Q: How can an antibody grip a surface where charged arginines and carboxylates lie among greasy methionine, leucine and tryptophan side chains? That is the problem posed by a patch of helices and a loop on SdhE, an FAD assembly factor from Gammaproteobacteria.

The target sequence is: MSDIGAIELKRLRWRCRRGMRELDQLMERFLDRAFAAASDEDRALFLKVLDTEDDILWRWCMGRERPEDPALAGFVDRLLSLPP

The starting antibody Fv, numbered sequentially along each chain, is: VH: QVQLVQSGAEVKKPGASVKVSCKASGYTFTHWAMNWVRQAPGQGLEWMGEIFYILGIAYYDEKFQGRVTMTRDTSISTAYMELSRLRSDDTAVYYCARLLITDDTNKAYWGQGTTVTVSS VL: DIQMTQSPSFLSASVGDRVTITCRASQSVSSYLAWYQQKPEKAPKRLIYKASSLESGVPSRFSGSGSGTEFTLTISSLQPEDFATYYCQQDKSISITFGQGTKLEIK

Modelled complex:
């Protein structure tokens, strides 16, 4: 498992700030609780989620739409299932 | 299989409040938005609002003007809708529902409905 | 809010007929539209999601088409159990809205 530097973590946290309360909480929750222990695949999927436009990401997180990519769909389910 | 089971019928006087519960069973409650939809006798479906279950964040339709509060209790897989300052035109069947449009793997589910009658 | 207007409001038809119901949105909802069937004293049942995808367990005589602002539900050969009220629903916007309904009656 690779260590992530403090500067890189600050950049990722800044990218988690979408300006929508639901998205901010969900993204920061994953970064704080799961990112360091995540597999390389889940880290890459998280970065893809961070690159997704806010309206689409909101739809995925609220259950209004599922990603077409099954790997992203599975990742969104894991993201939503993290304990509070 | 997912089931949404709502609390029983209520008779209320104008000015009172009503709180309807919706208990989910099955796997899917923890990361769903729960919607509340009502239907007055002989009328169409009217969306009231939505609560994002895991975070407890709610969006309300403007016409309910601060009279509605949606909450949930994650420990018992139950969502609540409370409507205050009841009027006779609030007489309706109130449904909880999961309203997904885009994916067959996450089907739409509706509760059985709760009849609320507001009369003097 | 995005207004959804159905046409017709009432439809009288015979078993075996081809039936078409339309739904018009006041602004684009892309493909974020569903069709529901509701029978008296029952909760609505979803038939079509994402404008044209058939819900599992729904007979293939039901089909949906359209995108943007104009959508169509078609029943290719009407059966006795299809007499019901039909609603379209959009969820493009945060506020979800339904059409006013189309009551389909036996001729």
């Amino acid at each position: 498992m690779s260590d992530i530097g403090a500067i890189e973590l600050k950049r990722l946290r800044w990218r988690c700030r979408r300006g929508m309360r639901e998205l901010d909480q969900l993204m920061e929750r994953f970064l704080d609780r799961a990112f360091a222990a995540a597999s390389d695949e889940d880290r890459a999927l998280f970065l893809k989620v961070l690159d997704t436009e806010d309206d689409i990401l909101w739809r995925w997180c609220m259950g209004r739409e599922r990603p077409e990519d099954p790997a992203l769909a599975g990742f969104v389910d894991r993201l939503l299932s993290l304990p509070p | 299989q997912v089931q949404l089971v709502q609390s029983g019928a209520e008779v209320k006087k104008p000015g009172a409040s009503v709180k309807v519960s919706c208990k989910a069973s099955g796997y899917t409650f923890t990361h769903w938005a729960m919607n509340w939809v009502r239907q007055a006798p002989g009328q169409g479906l009217e969306w009231m609002g939505e609560i994002f279950y895991i975070l407890g964040i709610a969006y309300y339709d403007e016409k309910f003007q601060g009279r509605v509060t949606m909450t949930r209790d994650t420990s018992i897989s139950t969502a609540y809708m409370e409507l205050s300052r009841l009027r006779s035109d609030d007489t309706a069947v109130y449904y909880c529902a999961r309203l997904l449009i885009t994916d067959d793997t996450n089907k739409a589910y509706w509760g059985q409905g709760t009849t609320v009658t507001v009369s003097s | 809010d995005i207004q959804m207007t159905q046409s017709p409001s009432f439809l009288s038809a015979s078993v075996g007929d081809r039936v078409t119901i339309t739904c018009r949105a006041s602004q684009s909802v892309s493909s974020y539209l569903a069709w529901y069937q509701q029978k008296p004293e029952k909760a609505p049942k979803r038939l079509i999601y994402k404008a044209s995808s058939l819900e599992s367990g729904v007979p293939s005589r039901f089909s949906g088409s359209g995108s943007g602002t104009e959508f169509t539900l078609t029943i290719s050969s009407l059966q006795p159990e299809d007499f019901a009220t039909y609603y379209c629903q959009q969820d493009k916007s945060i506020s979800i809205t339904f059409g006013q309904g189309t009551k389909l009656e036996i001729k």

A: It has to partner the charges while covering the nonpolar surface. All structures and binding outcomes here are computed rather than measured, and may be mistaken.

Q: Light-chain Y32 rests on target R59 and hydrogen-bonds to target E65, while light-chain I96 touches target R64. Should Y32->W + I96->F be considered a gain-of-binding variant?

A: No, it is predicted to lose binding. No reliable pose emerges, so crowding by the larger rings is only a guess.

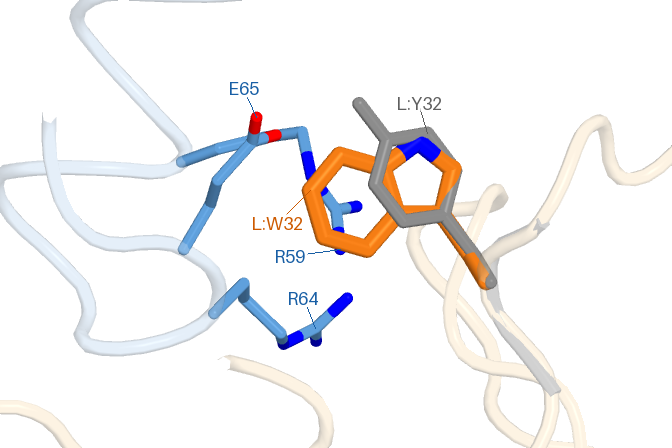
Light-chain Y32->W is overlaid on the earlier pose, with the old side chain gray, the new one orange and target R59, R64 and E65 blue. Each close-up shows one of several predicted models, with close polar atoms joined by dashes; the discussion ignores those that don't recur across predictions.

Q: Say we combine heavy-chain L100->V + D103->P with light-chain Y32->S. L100 grazes target G63 and R64, D103 has no steady partner, and Y32 holds target R59 and E65. Gain, loss, or no real change?

A: No real change is predicted. Heavy-chain V100 and P103 meet target R64 and R66, and heavy-chain I101 adds backbone hydrogen bonds, but the serine hardly reaches target R59. Gains and losses may cancel.

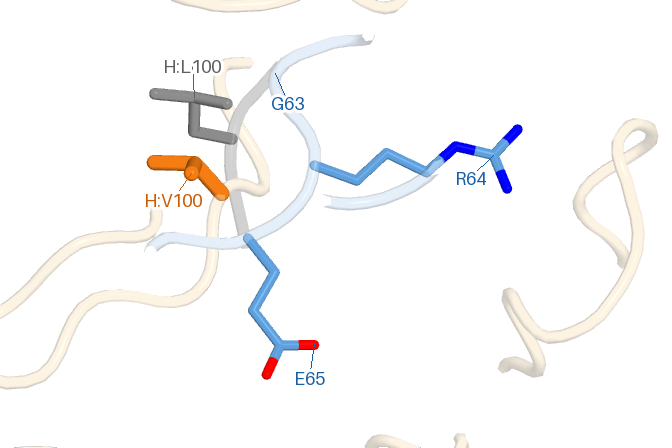
Heavy-chain L100->V is shown with target G63, R64 and E65.

Q: Tag heavy-chain L100->V alone, trimming that leucine beside target G63 and R64: better, worse or tie?

A: Better, by prediction, and it becomes the working design. The valine has no steady contact, but heavy-chain W32, A33 and I54 now reach target R64, G63 and C61. Although some other contacts lapse, the smaller residue may let neighboring loops settle closer.

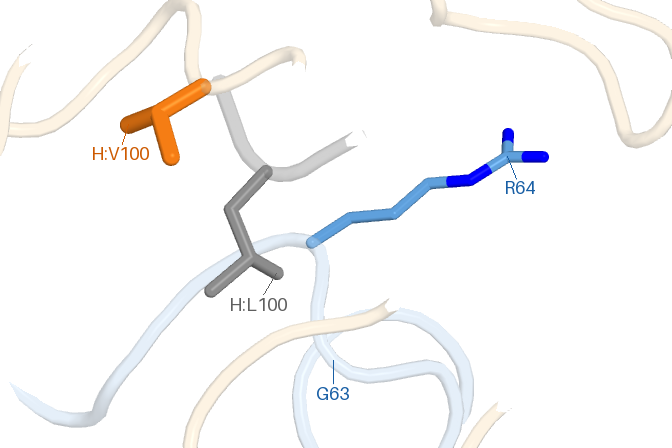
Heavy-chain L100->V appears beside target G63 and R64.

Q: Light-chain Y32 still lies against target R59. Does Y32->S count as a gain?

A: No, predicted binding falls sharply, and the pose is uncertain. The ring probably gives the arginine a broad surface that serine cannot.

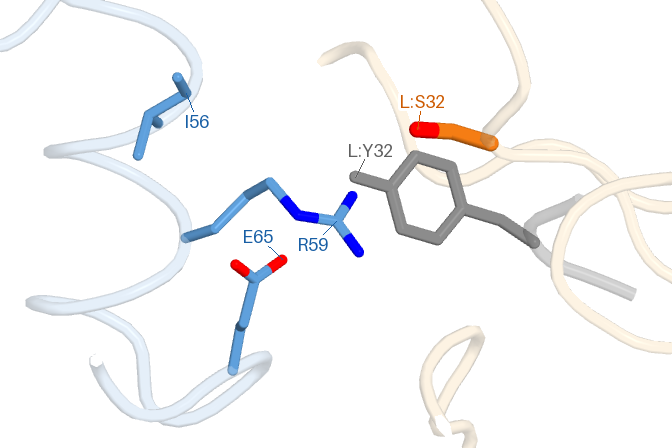
Light-chain Y32->S is shown with target I56, R59 and E65.

Q: Suppose light-chain Y32->S, removing that ring from target R59, comes with heavy-chain F52->Y. In CDR-H2, F52 covers target C61, M62, G63 and L80. Gain, loss or neither?

A: A large predicted loss. The serine hydrogen-bonds to target R59, and the new tyrosine lies on target W58 and M62. The serine change is costly alone, so the tyrosine's share is unclear.

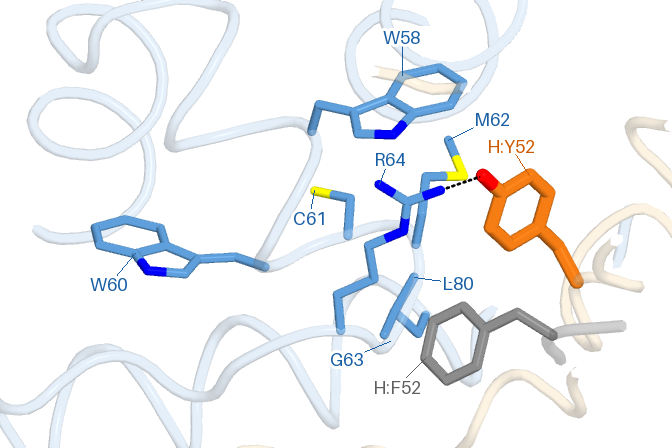
Heavy-chain F52->Y appears with target W58, C61, M62, G63 and L80.

Q: In CDR-H1, heavy-chain H31 touches target R66 and hydrogen-bonds to target D77, while heavy-chain W32 spans target R64 to R66. Is H31->G + W32->G better, worse or tied?

A: Worse, in the model. The pose shifts, both glycines make only glancing contact, and heavy-chain A33 loses its backbone bond to target G63. Removing both side chains may leave the loop unanchored.

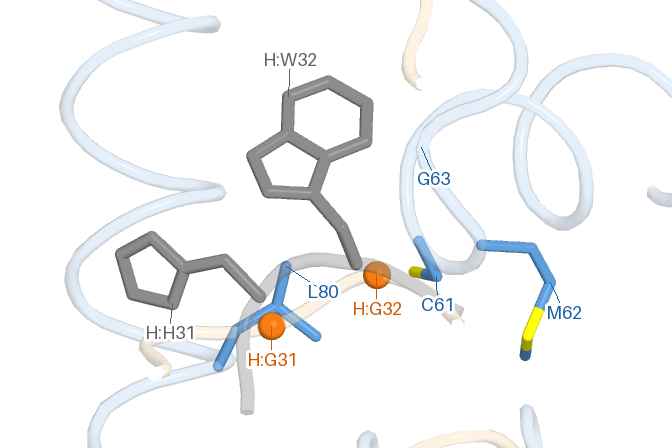
Heavy-chain H31->G + W32->G is shown near target C61, M62, G63 and L80, with the old binder overlaid on the new pose.

Q: Should heavy-chain F52->M + Y53->V + I54->A be considered a gain? F52 covers target C61 to G63 and L80, Y53 skims target L80 and S81, and I54 touches target C61 and L80.

A: Yes, it gains predicted binding, and all three changes join the working design. The methionine reaches target E22, L26, C61 and M62, the alanine keeps target L80, and the valine has no steady partner. A flexible chain may fit this largely nonpolar patch better than a ring, though no change is isolated.

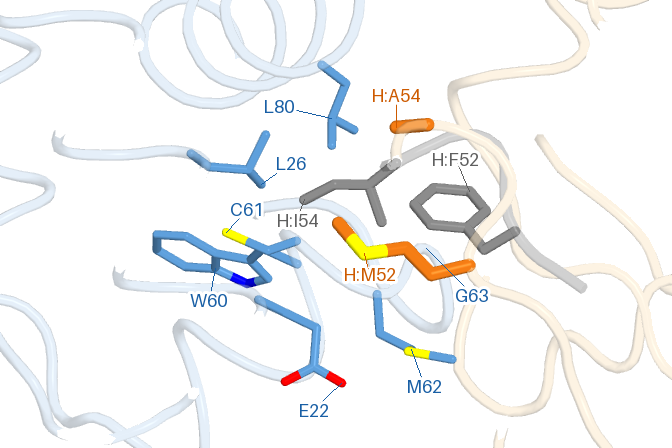
Heavy-chain F52->M + I54->A appears with target E22, L26, C61, M62 and L80.

Q: Say we engineer in heavy-chain M52->D + L55->D + Y59->N. M52 occupies that patch, L55 lies on target Q25 and L26, and Y59 touches target M62 and hydrogen-bonds to target E22. Gain, loss or no real change?

A: A heavy loss is predicted. Heavy-chain D52 keeps only target M62, and the other two scarcely make contact. Carboxylates probably suit this greasy surface poorly, especially beside target E22.

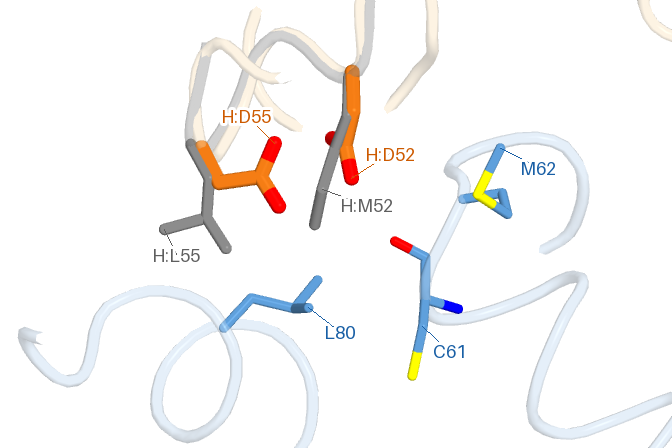
Heavy-chain M52->D + L55->D is shown near target C61, M62 and L80, with the old binder overlaid on the new pose.

Q: Heavy-chain I51 only brushes target M62. How would you tag I51->D: better, worse or tie?

A: Far worse, as computed. The aspartate has no steady target contact, so the interface offers little explanation. Isoleucine may support the loop from within, where a charge would be disruptive.

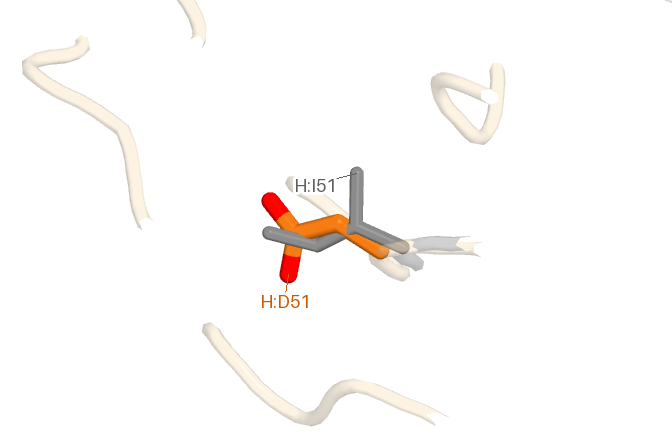
Heavy-chain I51->D is shown with no target residue close enough to draw.

Q: Heavy-chain H31 hydrogen-bonds to target D77 and S81, heavy-chain A33 shares a backbone bond with target G63, and heavy-chain T102 grazes target R59, R64 and E65. Is H31->D + A33->M + T102->M a gain?

A: No, predicted binding drops steeply. The methionines reach target M62 and E65, but those hydrogen bonds disappear. Repulsion between the new aspartate and target D77 may contribute.

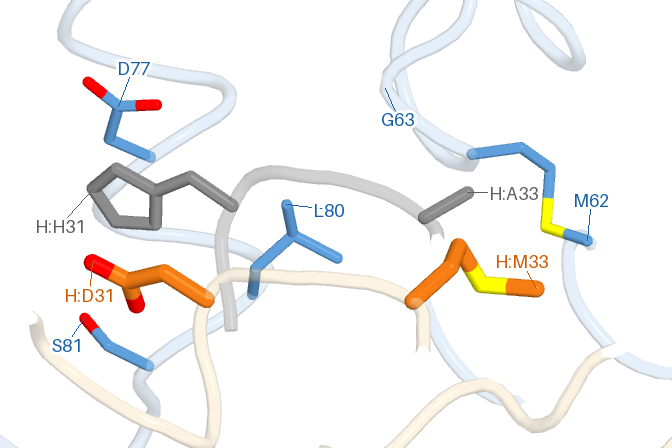
Heavy-chain H31->D + A33->M appears with target M62, G63, D77 and S81.

Q: In CDR-L3, light-chain D91 forms a salt bridge with target R59, and both it and light-chain I96 lean on target R64. Would D91->N + I96->L bring gain, loss or neither?

A: A predicted loss. The leucine still touches target R64, but the asparagine offers target R59 only hydrogen bonds. The missing charge is the likelier cause.

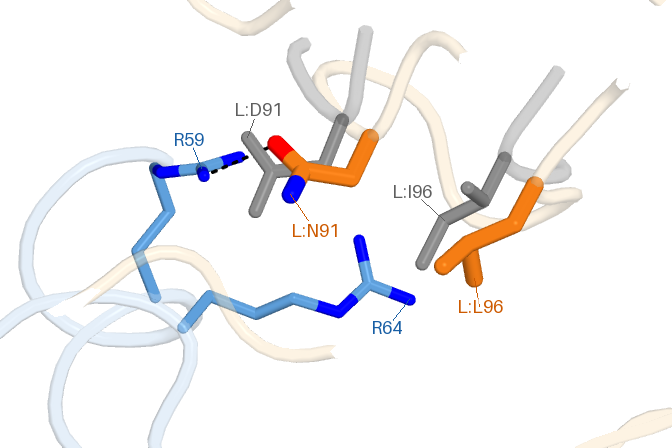
Light-chain D91->N + I96->L is shown with target R59 and R64.

Q: Tag heavy-chain H31->Y, replacing the histidine bonded to target D77 and S81: better, worse or tie?

A: A predicted tie, so histidine stays. Tyrosine rests against target D77 without the hydrogen bonds, its larger surface perhaps compensating.

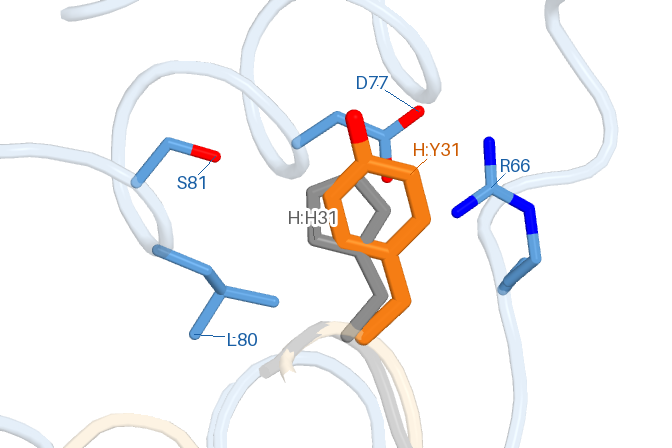
Heavy-chain H31->Y appears with target R66, D77, L80 and S81.

Q: Heavy-chain I51 and N106 lightly touch target M62 and R66, respectively. Should I51->W + N106->Y count as a gain?

A: No, modelled binding is much weaker. The tyrosine settles on target R66, but the tryptophan finds no partner and heavy-chain E50 stops packing against target M62. The tryptophan's bulk may distort CDR-H2.

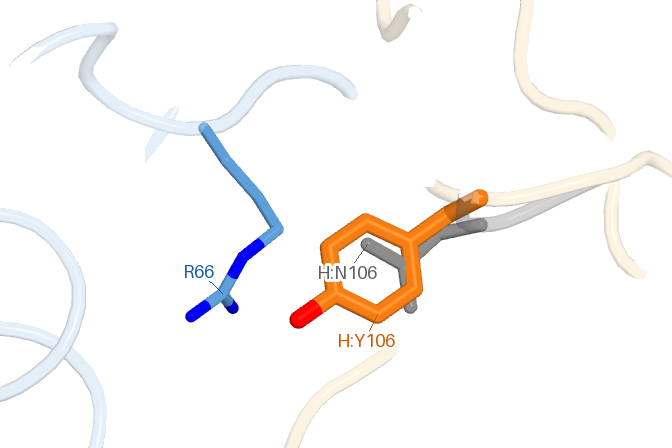
Heavy-chain N106->Y is shown beside target R66.

Q: Say we make heavy-chain W32->Q + I51->L with light-chain K92->Q. W32 rests on target G63 and R66, I51 brushes target M62, and K92 skims target D55 and R59. Gain, loss or no real change?

A: No real change is expected, and the working design stands. The new residues make little contact, while heavy-chain Y59 gains a hydrogen bond to target W58. The binder's tryptophan seems dispensable, and leucine plausibly preserves isoleucine's structural role.

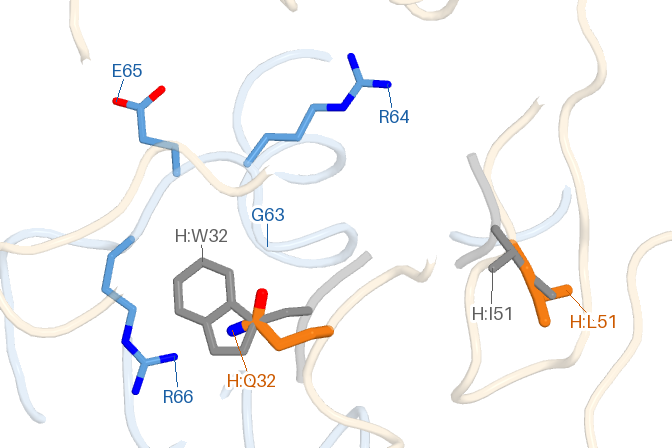
Heavy-chain W32->Q + I51->L appears with target G63 to R66.

Q: Is heavy-chain W32->H + light-chain Y32->Q better, worse or tied? The tryptophan contacts target G63 and R66, the tyrosine target R59.

A: Worse, by prediction. The histidine only grazes target M62, and the glutamine target R59 and E65. Given the earlier variants, losing the tyrosine probably matters more.

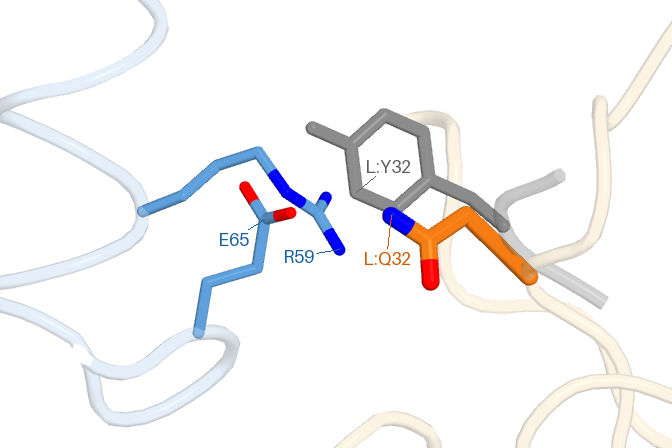
Light-chain Y32->Q is shown with target R59 and E65.

Q: Is heavy-chain H31->R + W32->G a gain-of-binding variant? It replaces the histidine bonded to target D77 and S81 and the tryptophan on target G63 and R66.

A: Yes, a gain is predicted, and both enter the working design. The arginine forms a salt bridge with target D77, while heavy-chain T30 and A33 bond to the backbone of target L80 and M62. The same glycine change accompanies a loss with heavy-chain H31->G, which points to the new charge pair, with glycine perhaps making room.

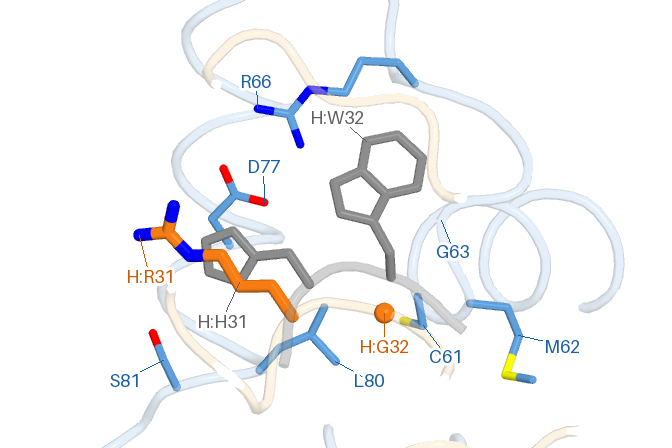
Heavy-chain H31->R + W32->G appears with target M62, G63, D77 and L80.

Q: Suppose we introduce light-chain D91->W, replacing the aspartate that pairs with target R59 and leans on target R64. Gain, loss or neither?

A: A computed loss. Backbone hydrogen bonds to both arginines persist, but the salt bridge goes. A new one between light-chain K50 and target E65 apparently cannot compensate.

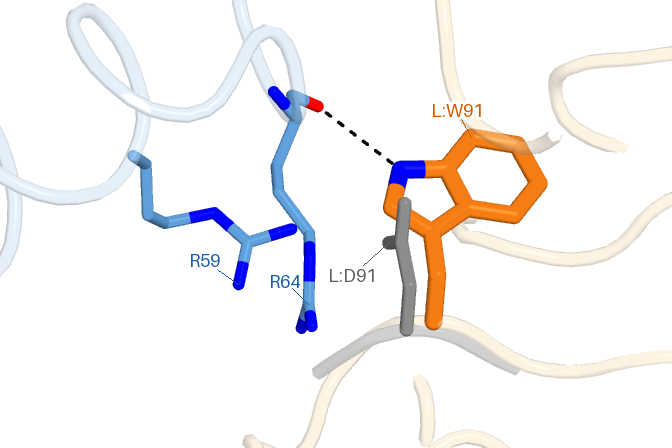
Light-chain D91->W is shown with target R59 and R64.

Q: Tag light-chain D91->Q + I94->E as better, worse or tie. D91 pairs with target R59, and I94 lies on target W58.

A: Worse, the prediction says. The glutamine forms no salt bridge, and the glutamate keeps a backbone bond to target R64 but leaves target W58. Both lost contacts plausibly matter.

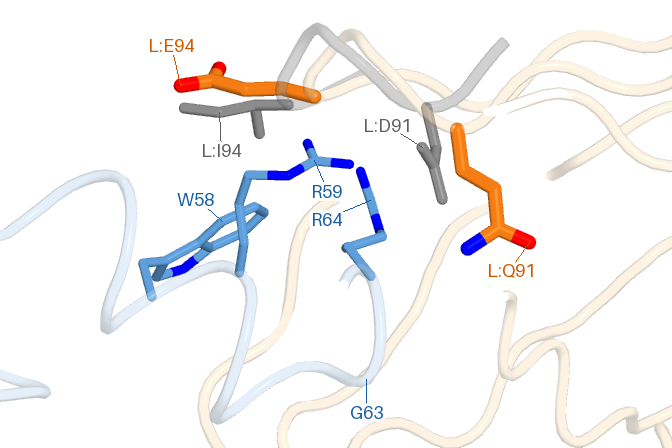
Light-chain D91->Q + I94->E appears with target W58, R59, G63 and R64.

Q: Which design comes out best overall?

A: The one carrying heavy-chain H31->R + W32->G + F52->M + Y53->V + I54->A + L100->V, with the light chain unchanged. It is predicted to bind far better than the start, and its interface is modelled with confidence.

Its sequence is: VH: QVQLVQSGAEVKKPGASVKVSCKASGYTFTRGAMNWVRQAPGQGLEWMGEIMVALGIAYYDEKFQGRVTMTRDTSISTAYMELSRLRSDDTAVYYCARLVITDDTNKAYWGQGTTVTVSS VL: DIQMTQSPSFLSASVGDRVTITCRASQSVSSYLAWYQQKPEKAPKRLIYKASSLESGVPSRFSGSGSGTEFTLTISSLQPEDFATYYCQQDKSISITFGQGTKLEIK

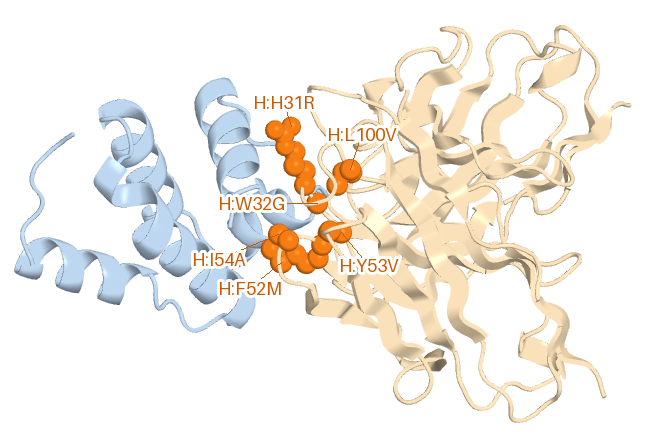
The whole final complex shows the target in pale blue, the binder in pale orange and the side chains that differ from the start as orange spheres.

Q: What does this target want from a binder?

A: The predictions favor complementary charges: heavy-chain R31 against target D77, and light-chain D91, heavy-chain E50 and heavy-chain D103 against target R59, R64 and R66, respectively. They favor nonpolar side chains at heavy-chain 52, 54 and 55 over target L26, M62 and L80. Tyrosines supply both packing and hydrogen bonds, light-chain Y32 at target R59 and E65, and heavy-chain Y59 at target E22, W58 and M62. Smaller residues at heavy-chain 32 and 100 may help the two backbones pair around target M62 and G63.

They disfavor removing the light-chain Y32 ring or D91 charge, stripping both heavy-chain 31 and 32 to glycine, and combinations that put acids near target D77 or the nonpolar patch. They also favor keeping heavy-chain 51 aliphatic, even though it hardly meets the target.